The target was 4-hydroxy-4-methyl-2-oxoglutarate aldolase from Stenotrophomonas koreensis: MSWTTPDLSDRFPQATVVCLPWRHYGGHARFHGRVVTVRAPADNSRVRELANQPGHGRVLVVDGGGDTAHALLGDLVAAAAVANGWAGVVIHGCVRDVEAVAGMALGVAALGSCPRKTDKQGLGEVDVVLQFGGARIVPGQWIFVDASGVVVLDEHQATAALAEATGATV

The starting design was a minibinder of 79 residues: SKKGLSYKEFKKEYEKHVEKADSAEGVSREEIIDLIDAALFLLGKSFEAVKDELEKMSKVDLYKKLVRLYNEAKEIYEN

Folding the sequences together gives this model.
């Protein structure tokens, strides 16, 4: 893997940087994939449902509105994401069970941790455009996450970045 | 015990289990293991061969195994 989010930001000046103080909770410090979006208003029903579907190496991007009073991801939902082949989860909000999540083959970036789970009312929306962190995030874009932060690329930019990462040219 | 369920019955129980796991009630290790047993039966695999290993696993690892077994059964029974 040769891509880094600083290099992507430099190479693609028009690329979206999601400007938030990301913390990393998963066992994979770097991850990337095609974006699947969820709006989760203090209710992780749609997150649970998607984590239990085939991930195909995609990244689940969850807009919880920055809520720090509830966790949108816990250990069992994260375990389902691992088992279903998701590359990672990016959460505008909080996670719980951080000790267990740290041991999982999954990327998890979030704003913080909170031990309180959501009340389940079946709320939330899938495949919607998200806006947070100074970013507009559209389903089907590509997201790249490392220790420096979060960058979103379109299909052409991501294709170019991944081709170079595989050592296609020096 | 959920052993002996048809695939359709197992799928219904599995889906209820996933919702329960995320609810305030939660699920127990015993509930997860019962469904693992049922899934192994559908796959023609021995529960006895893995029973001791299952007892050593964390609840999270048991749940991950259950999800993988369900996906395997789904592939076979739903093509």
């Amino acid at each position: 893997m040769s891509w880094t989010t600083p290099d992507l930001s430099d190479r693609f000046p028009q690329a979206t940087v999601v400007c938030l103080p990301w913390r990393h909770y998963g066992g994979h410090a770097r991850f990337h994939g095609r974006v699947v979006t969820v709006r989760a208003p203090a209710d992780n029903s749609r997150v649970r449902e998607l984590a239990n579907q085939p991930g195909h190496g995609r990244v689940l991007v969850v807009d919880g509105g920055g809520d720090t009073a509830h966790a949108l991801l816990g250990d069992l939902v994260a375990a389902a994401a691992v088992a279903n082949g998701w590359a990672g989860v990016v959460i505008h909000g909080c996670v719980r069970d951080v000790e267990a999540v740290a041991g999982m083959a999954l990327g998890v970036a979030a704003l913080g941790s909170c031990p309180r789970k959501t009340d389940k009312q079946g709320l939330g929306e899938v495949d919607v455009v998200l806006q947070f962190g100074g970013a507009r995030i559209v389903p089907g874009q590509w997201i790249f996450v490392d220790a420096s932060g979060v960058v979103v690329l379109d299909e052409h930019q991501a294709t170019a970045a991944l081709a170079e990462a595989t050592g296609a040219t020096v | 015990s959920k052993k002996g369920l048809s695939y359709k019955e197992f799928k219904k129980e599995y889906e209820k289990h996933v919702e329960k796991a995320d609810s305030a009630e939660g699920v127990s290790r015993e509930e997860i293991i019962d469904l693992i047993d049922a899934a192994l039966f559908l796959l023609g695999k021995s529960f006895e061969a893995v029973k001791d290993e299952l007892e050593k696993m964390s609840k999270v690892d048991l749940y991950k195994k259950l999800v993988r077994l369900y996906n395997e059964a789904k592939e076979i029974y739903e093509n």

All structures and effects were computed rather than measured, with each effect obtained by comparing predicted interfaces.

The site had a charged part and a largely nonpolar part. At the charged part, Val18 and Asp22 in the binder's helix 1 and Ser23 in the following loop met the target's Arg48, Lys117 and Lys120. At the other, Val60, Tyr63, Lys64, Val67 and Arg68 in the binder's helix 4 lay along a helical stretch of the target from Asp75 to Ala83, and binder Asn71 formed a hydrogen bond with target Asn84. Each mutant was made from the best design so far and compared with it.

The first mutant carried Ser23Glu, replacing a loop serine that had a backbone hydrogen bond with the target's Lys117. The modelled interaction got weaker, and serine was kept. The glutamate only grazed target Lys117 and Lys120, and the hydrogen bond disappeared, although binder Val18 gained contact with target Asn52. An acid near lysines looks attractive, but no salt bridge formed here to offset the lost bond.

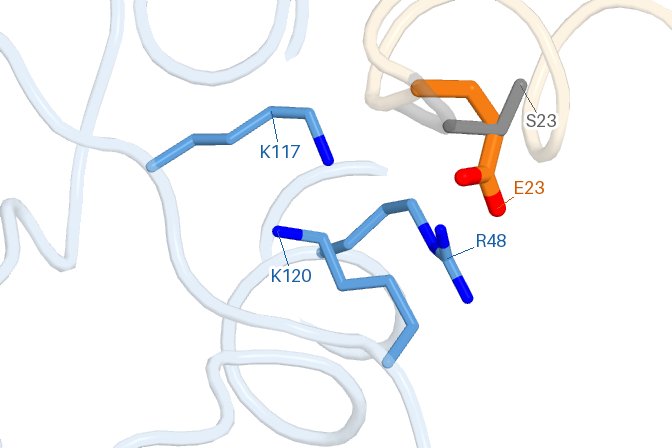
Ser23Glu near target Arg48, Lys117 and Lys120, with the old side chain in gray, the new one in orange and target residues in blue. These views use one predicted model apiece and draw its polar contacts as dashes; the text follows the consensus of the predictions, so the two can differ.

Val60Glu changed a helix 4 residue that rested against the target's Asp75. The predicted effect was negative, so valine stayed. The glutamate touched target Asp75 and Met104, bringing its carboxylate close to another negative charge, and repulsion was a likely cost. Contacts also shifted elsewhere: binder residues 22 to 24 found new hydrogen bonds, while Val18 and Asp22 lost their hold on target Arg48.

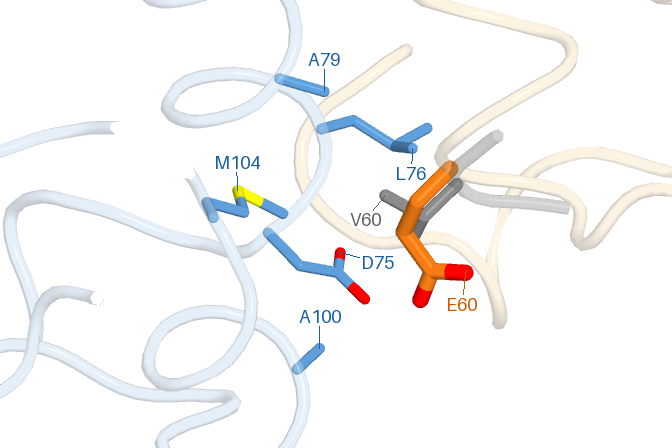
Val60Glu with target Asp75, Leu76, Ala79, Ala100 and Met104.

Val60Tyr put an aromatic ring in place of the same valine beside target Asp75. This made the modelled interaction much weaker, and the mutant was dropped. The binder could no longer be placed reliably on the target, so there were no new contacts to interpret. Together with the glutamate result, this suggested that the position had little room for a longer side chain.

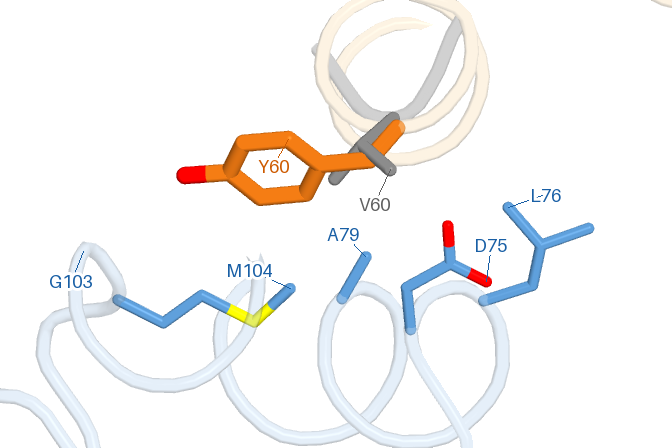
Val60Tyr with target Asp75, Leu76, Ala79, Gly103 and Met104.

One turn along helix 4, Tyr63Ser replaced the tyrosine that lay against the target's Leu76. The predicted effect was strongly negative, and tyrosine was retained. No dependable binding arrangement emerged for the mutant. Serine has a hydroxyl too, but it probably could neither cover the leucine nor hold that hydroxyl where tyrosine had held it.

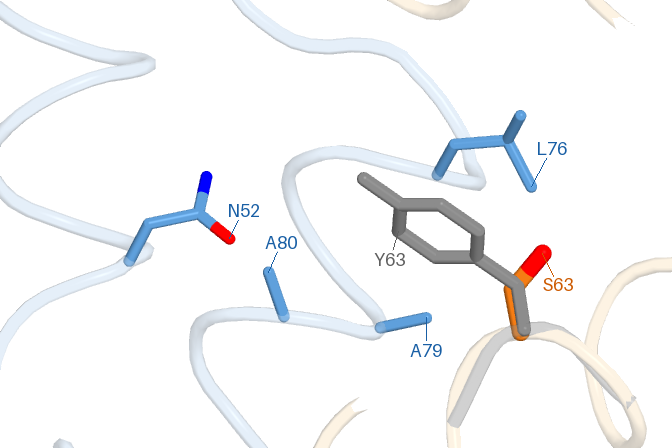
Tyr63Ser, overlaid on the earlier design's pose, with target Asn52, Leu76, Ala79 and Ala80.

Arg29Lys exchanged one basic residue for another in helix 2, where the arginine had no consistent contact with the target. The modelled interaction got stronger, and this mutant became the best design so far. The lysine made no lasting contact either, so the interface contacts did not explain the gain.

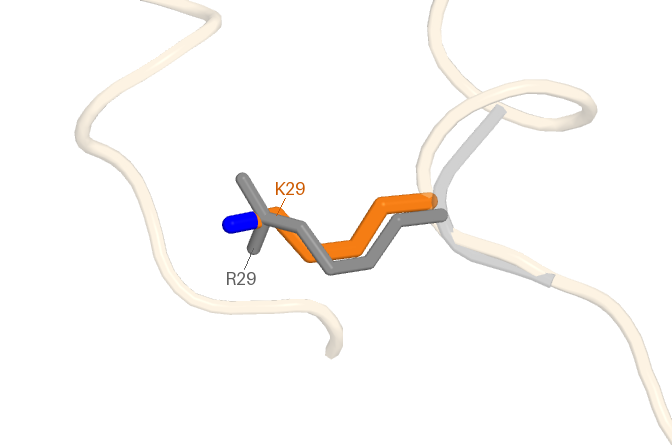
Arg29Lys, with no target residue near enough to be drawn.

In the loop after helix 1, Ala24Asp altered an alanine that only brushed the target's Lys117. Its predicted effect was negative, and it was not carried forward. The aspartate pressed against that lysine and formed a salt bridge with it, but the backbone hydrogen bond between binder Ser23 and the same lysine was lost. Exposed salt bridges often contribute little because water competes for both charges, and this one may have been worth less than the bond it displaced.

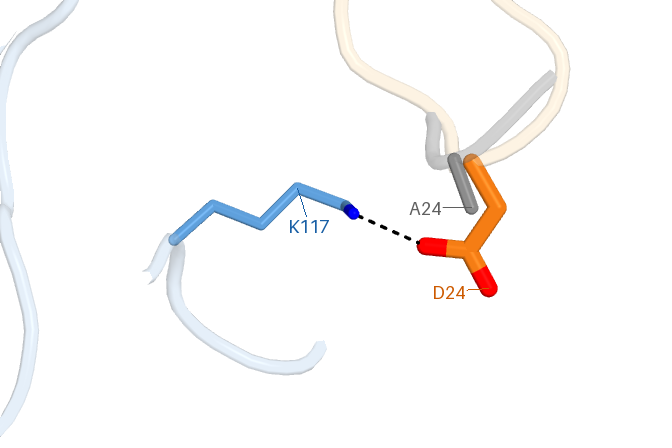
Ala24Asp beside target Lys117.

Tyr63Phe removed just the hydroxyl from the helix 4 ring that leaned on target Leu76. The modelled interaction became much weaker, so tyrosine stayed. Phenylalanine still lay against the leucine, and the contacts gave no clear reason for so large a loss. With serine lacking the ring and phenylalanine lacking the hydroxyl, the position appeared to need both.

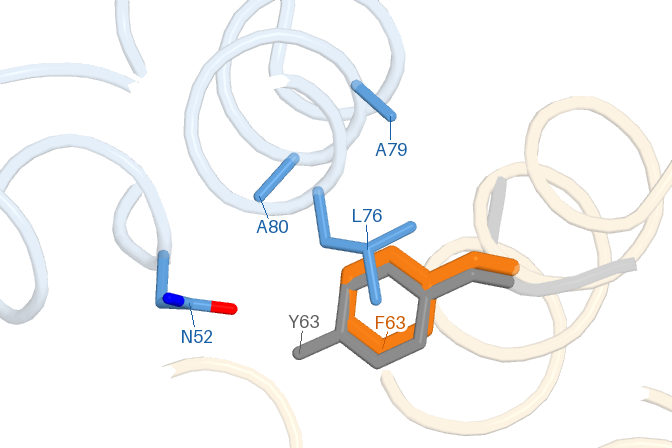
Tyr63Phe with target Asn52, Leu76, Ala79 and Ala80.

Next door, Lys64Ile replaced a helix 4 lysine that touched the target's Val82 in the best design so far. The predicted effect was positive, and the substitution was carried forward to give Arg29Lys+Lys64Ile. Isoleucine contacted target Ala79 as well as Val82. Binder Val60 also reached target Met104, while binder Val18 lost contact with target Arg48. A branched hydrocarbon probably suited this alanine and valine surface better than a flexible chain ending in a charge.

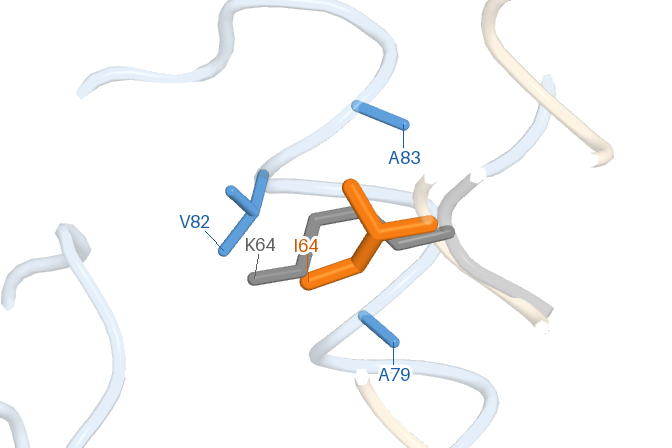
Lys64Ile with target Ala79, Val82 and Ala83.

Ala21Gly took the methyl group from a helix 1 residue in faint contact with target Leu76. The result was a much weaker modelled interaction, and alanine was kept. Glycine only skimmed target Arg48 and Leu76. In the adjoining loop, binder Ser23 lost its backbone hydrogen bond with target Lys117, and binder Ala24 gained one with target Asp75. Glycine makes a backbone more flexible, so losing the methyl may have loosened both a close fit and the end of the helix.

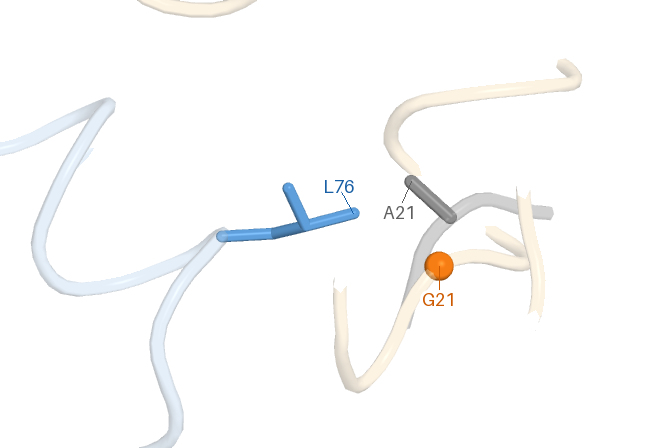
Ala21Gly beside target Leu76.

Asp61Asn neutralized a helix 4 aspartate that had no regular partner on the target. The modelled interaction was essentially unchanged, and the substitution was not adopted. Asparagine likewise found no partner. Binder Val18 regained its contact with target Arg48, but with no evident benefit.

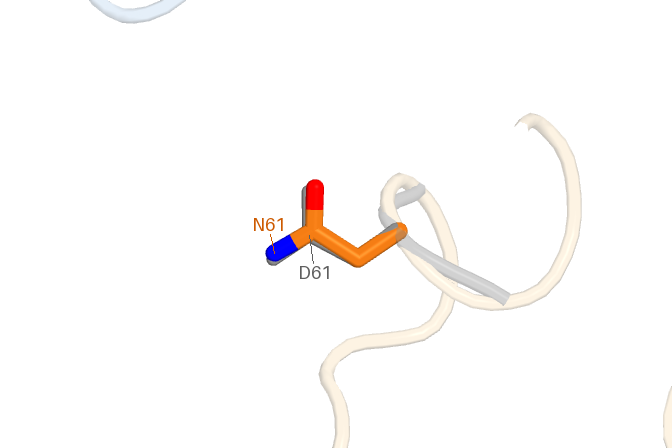
Asp61Asn, with no target residue close enough to show.

Tyr63Arg placed a long, positive side chain where the helix 4 tyrosine met target Leu76. The predicted effect was large and negative, leaving tyrosine in place. Arginine still touched the leucine and added a salt bridge to target Asp75, but the contacts of helix 1 changed. Binder Ala21 and Asp22 settled against target Leu76, Asp22 traded its salt bridge with target Arg48 for one with Lys117, and binder Ser23 lost its backbone hydrogen bond. The new charge pairs apparently could not replace the fit that tyrosine provided.

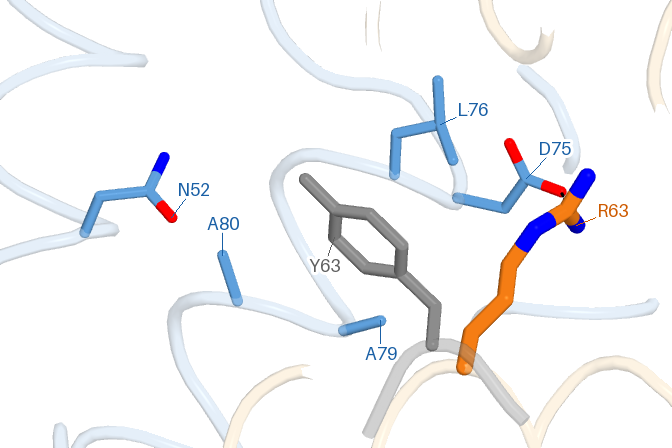
Tyr63Arg with target Asn52, Asp75, Leu76, Ala79 and Ala80.

Ser28Thr added a methyl group to a loop serine just before helix 2 that made no persistent contact with the target. The predicted effect was about neutral, and serine remained. Threonine did not engage the target either, which probably explained the indifference, although binder Val18 again picked up target Arg48.

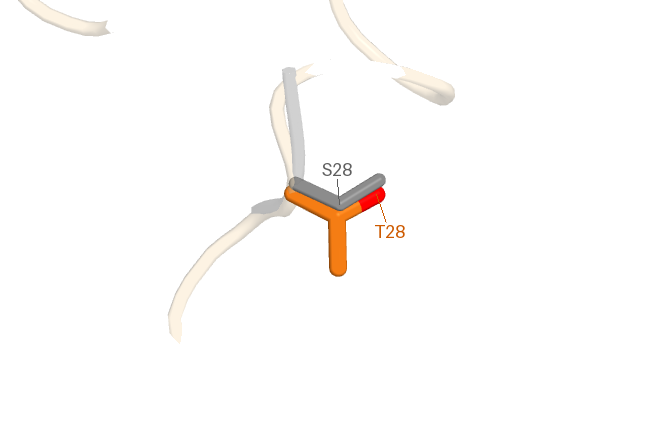
Ser28Thr, with no target residue within drawing distance.

In helix 1, Glu19Ile replaced a glutamate that had no stable contact with the target. The modelled interaction strengthened, making Glu19Ile+Arg29Lys+Lys64Ile the best design so far. Isoleucine lightly touched target Arg48, and the neighboring binder Val18 rested against that arginine once more. A more nonpolar surface may have suited the arginine's hydrocarbon stem. The Val18 contact alone was unlikely to be the reason, since it had also returned in mutants with no net effect.

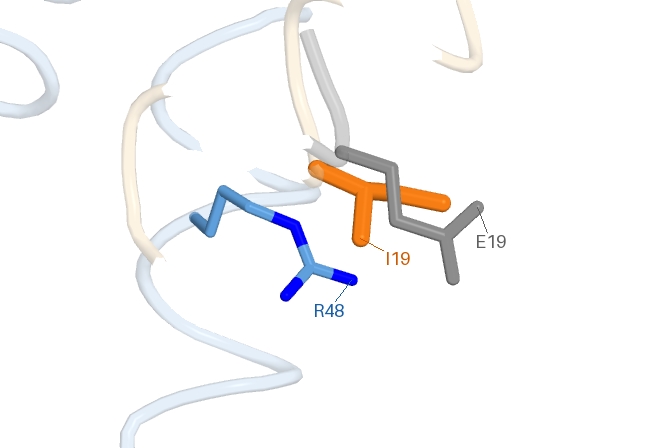
Glu19Ile beside target Arg48.

Ile64Asp put a short acid in place of the helix 4 isoleucine, which by then covered target Ala79, Val82 and Ala83. The modelled interaction weakened sharply, and isoleucine was retained. The prediction gave no trustworthy placement of the binder. A carboxylate against this patch would have to shed water without gaining a polar partner, which agreed with the earlier preference for isoleucine over lysine.

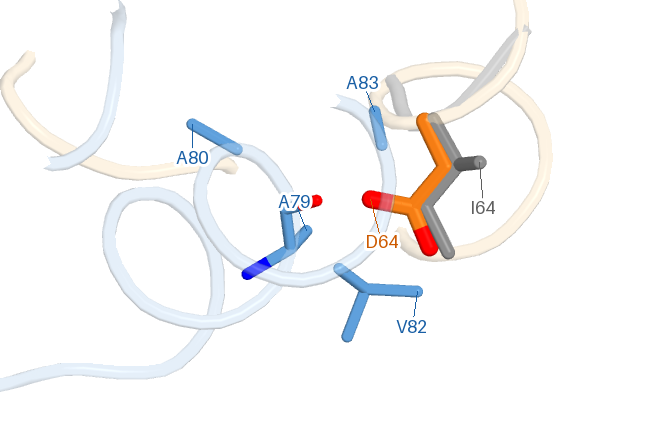
Ile64Asp, overlaid on the earlier design's pose, with target Ala79, Ala80, Val82 and Ala83.

A turn further along helix 4, Arg68Phe changed an arginine that lay against the target's Ala83. A strongly negative predicted effect followed, and arginine stayed. Phenylalanine touched the same alanine, while binder Asp22 came to rest against target Lys120 and lost a backbone hydrogen bond with target Lys117. These changes explained the size of the loss poorly. Possibly the position needed arginine's flexibility or charge, even though its partner was nonpolar.

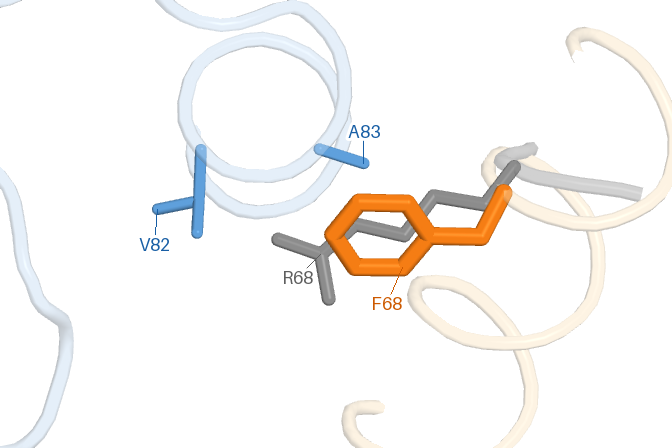
Arg68Phe with target Val82 and Ala83.

Ala21Val enlarged the helix 1 alanine, which at this stage had glancing contacts with target Leu76 and Lys117. The modelled interaction was much weaker, and the mutant was set aside. Valine made fuller contact with the leucine, but binder Asp22 lost its packing against target Arg48 and its backbone hydrogen bond with Lys117, leaning on target Lys120 instead. Valine is bulkier than alanine and, like glycine, less favorable in a helix, so either replacement may have disturbed the placement of the residues that followed.

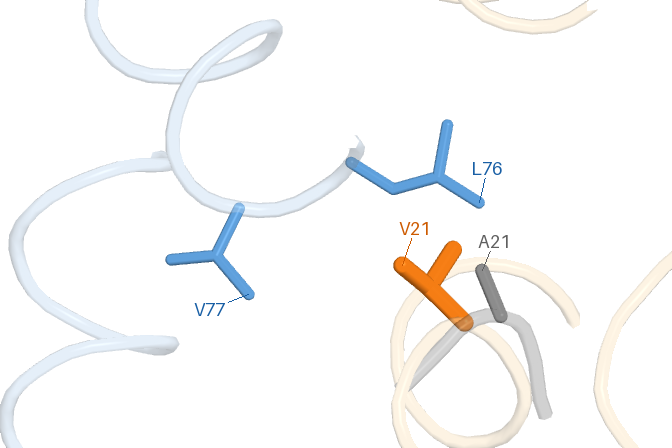
Ala21Val with target Leu76 and Val77.

Lys45Glu reversed the charge of a binder loop residue with no sustained target contact. It made no appreciable difference to the modelled interaction, and lysine was kept. The glutamate also stayed clear of the target, presumably too far away for its charge to matter.

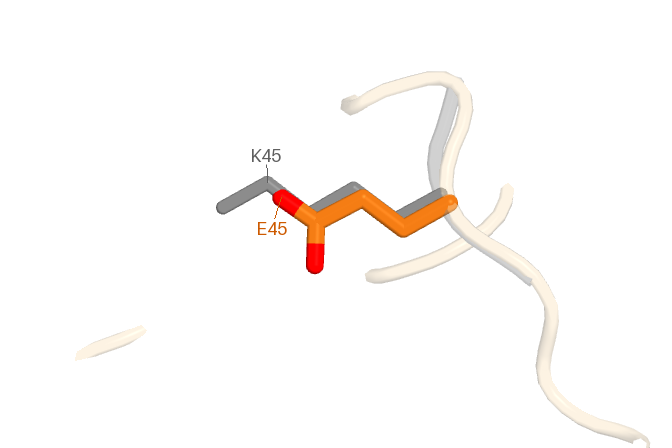
Lys45Glu, with no target residue close enough to appear.

Asp22Glu lengthened a helix 1 acid by one methylene group. On the target, the aspartate had salt bridges with Arg48 and Lys120, a hydrogen bond with Asn44, a backbone hydrogen bond with Lys117, and close contact with Arg48 and Val77. The predicted effect was negative, so aspartate remained. Glutamate kept the bond to Asn44 and the contact with Arg48 and Val77, but lost the salt bridges and the backbone bond. Since the charge was the same, the extra length probably put it in a less useful place.

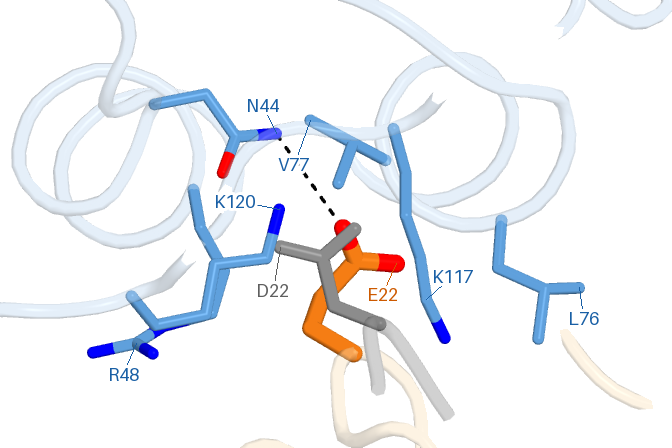
Asp22Glu with target Asn44, Arg48, Leu76, Val77, Lys117 and Lys120.

The best design overall was Glu19Ile+Arg29Lys+Lys64Ile. Its interface was predicted with confidence, and its modelled interaction was much stronger than that of the starting design.

Its sequence was: SKKGLSYKEFKKEYEKHVIKADSAEGVSKEEIIDLIDAALFLLGKSFEAVKDELEKMSKVDLYIKLVRLYNEAKEIYEN

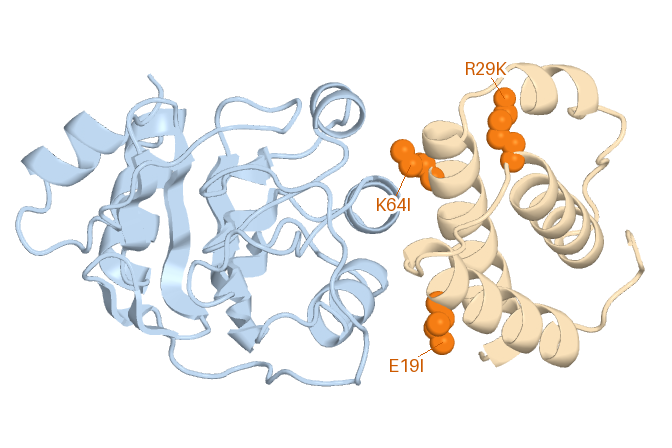
The whole final complex, with the target in pale blue, the binder in pale orange and the side chains that differ from the start as orange spheres.

At the charged part of the site, the predictions favored an aspartate at binder position 22, placed among the target's Asn44, Arg48, Val77, Lys117 and Lys120. Around it, they preferred isoleucine to glutamate at 19, alanine to either glycine or valine at 21, and a loop that preserved the backbone hydrogen bond between binder Ser23 and target Lys117. Extra acids at binder positions 23 and 24 were disfavored despite the nearby lysines.

Along helix 4, the predictions favored a compact valine at 60 against target Asp75 and Met104, tyrosine at 63 against target Leu76, and a nonpolar isoleucine at 64 over target Ala79, Val82 and Ala83. Binder Lys59 on target Leu76, binder Val67 and Arg68 on target Ala83, and the hydrogen bond from binder Asn71 to target Asn84 completed this face. The changes to avoid were an acid or a large ring at 60, loss of tyrosine's ring or hydroxyl at 63, a charge at 64, and phenylalanine at 68. Away from the interface, lysine was preferred at 29 for no visible reason, and the other substitutions mattered little. Overall, the predictions favored better nonpolar coverage at selected positions, provided that the polar contacts of binder Asp22 and Ser23 stayed intact.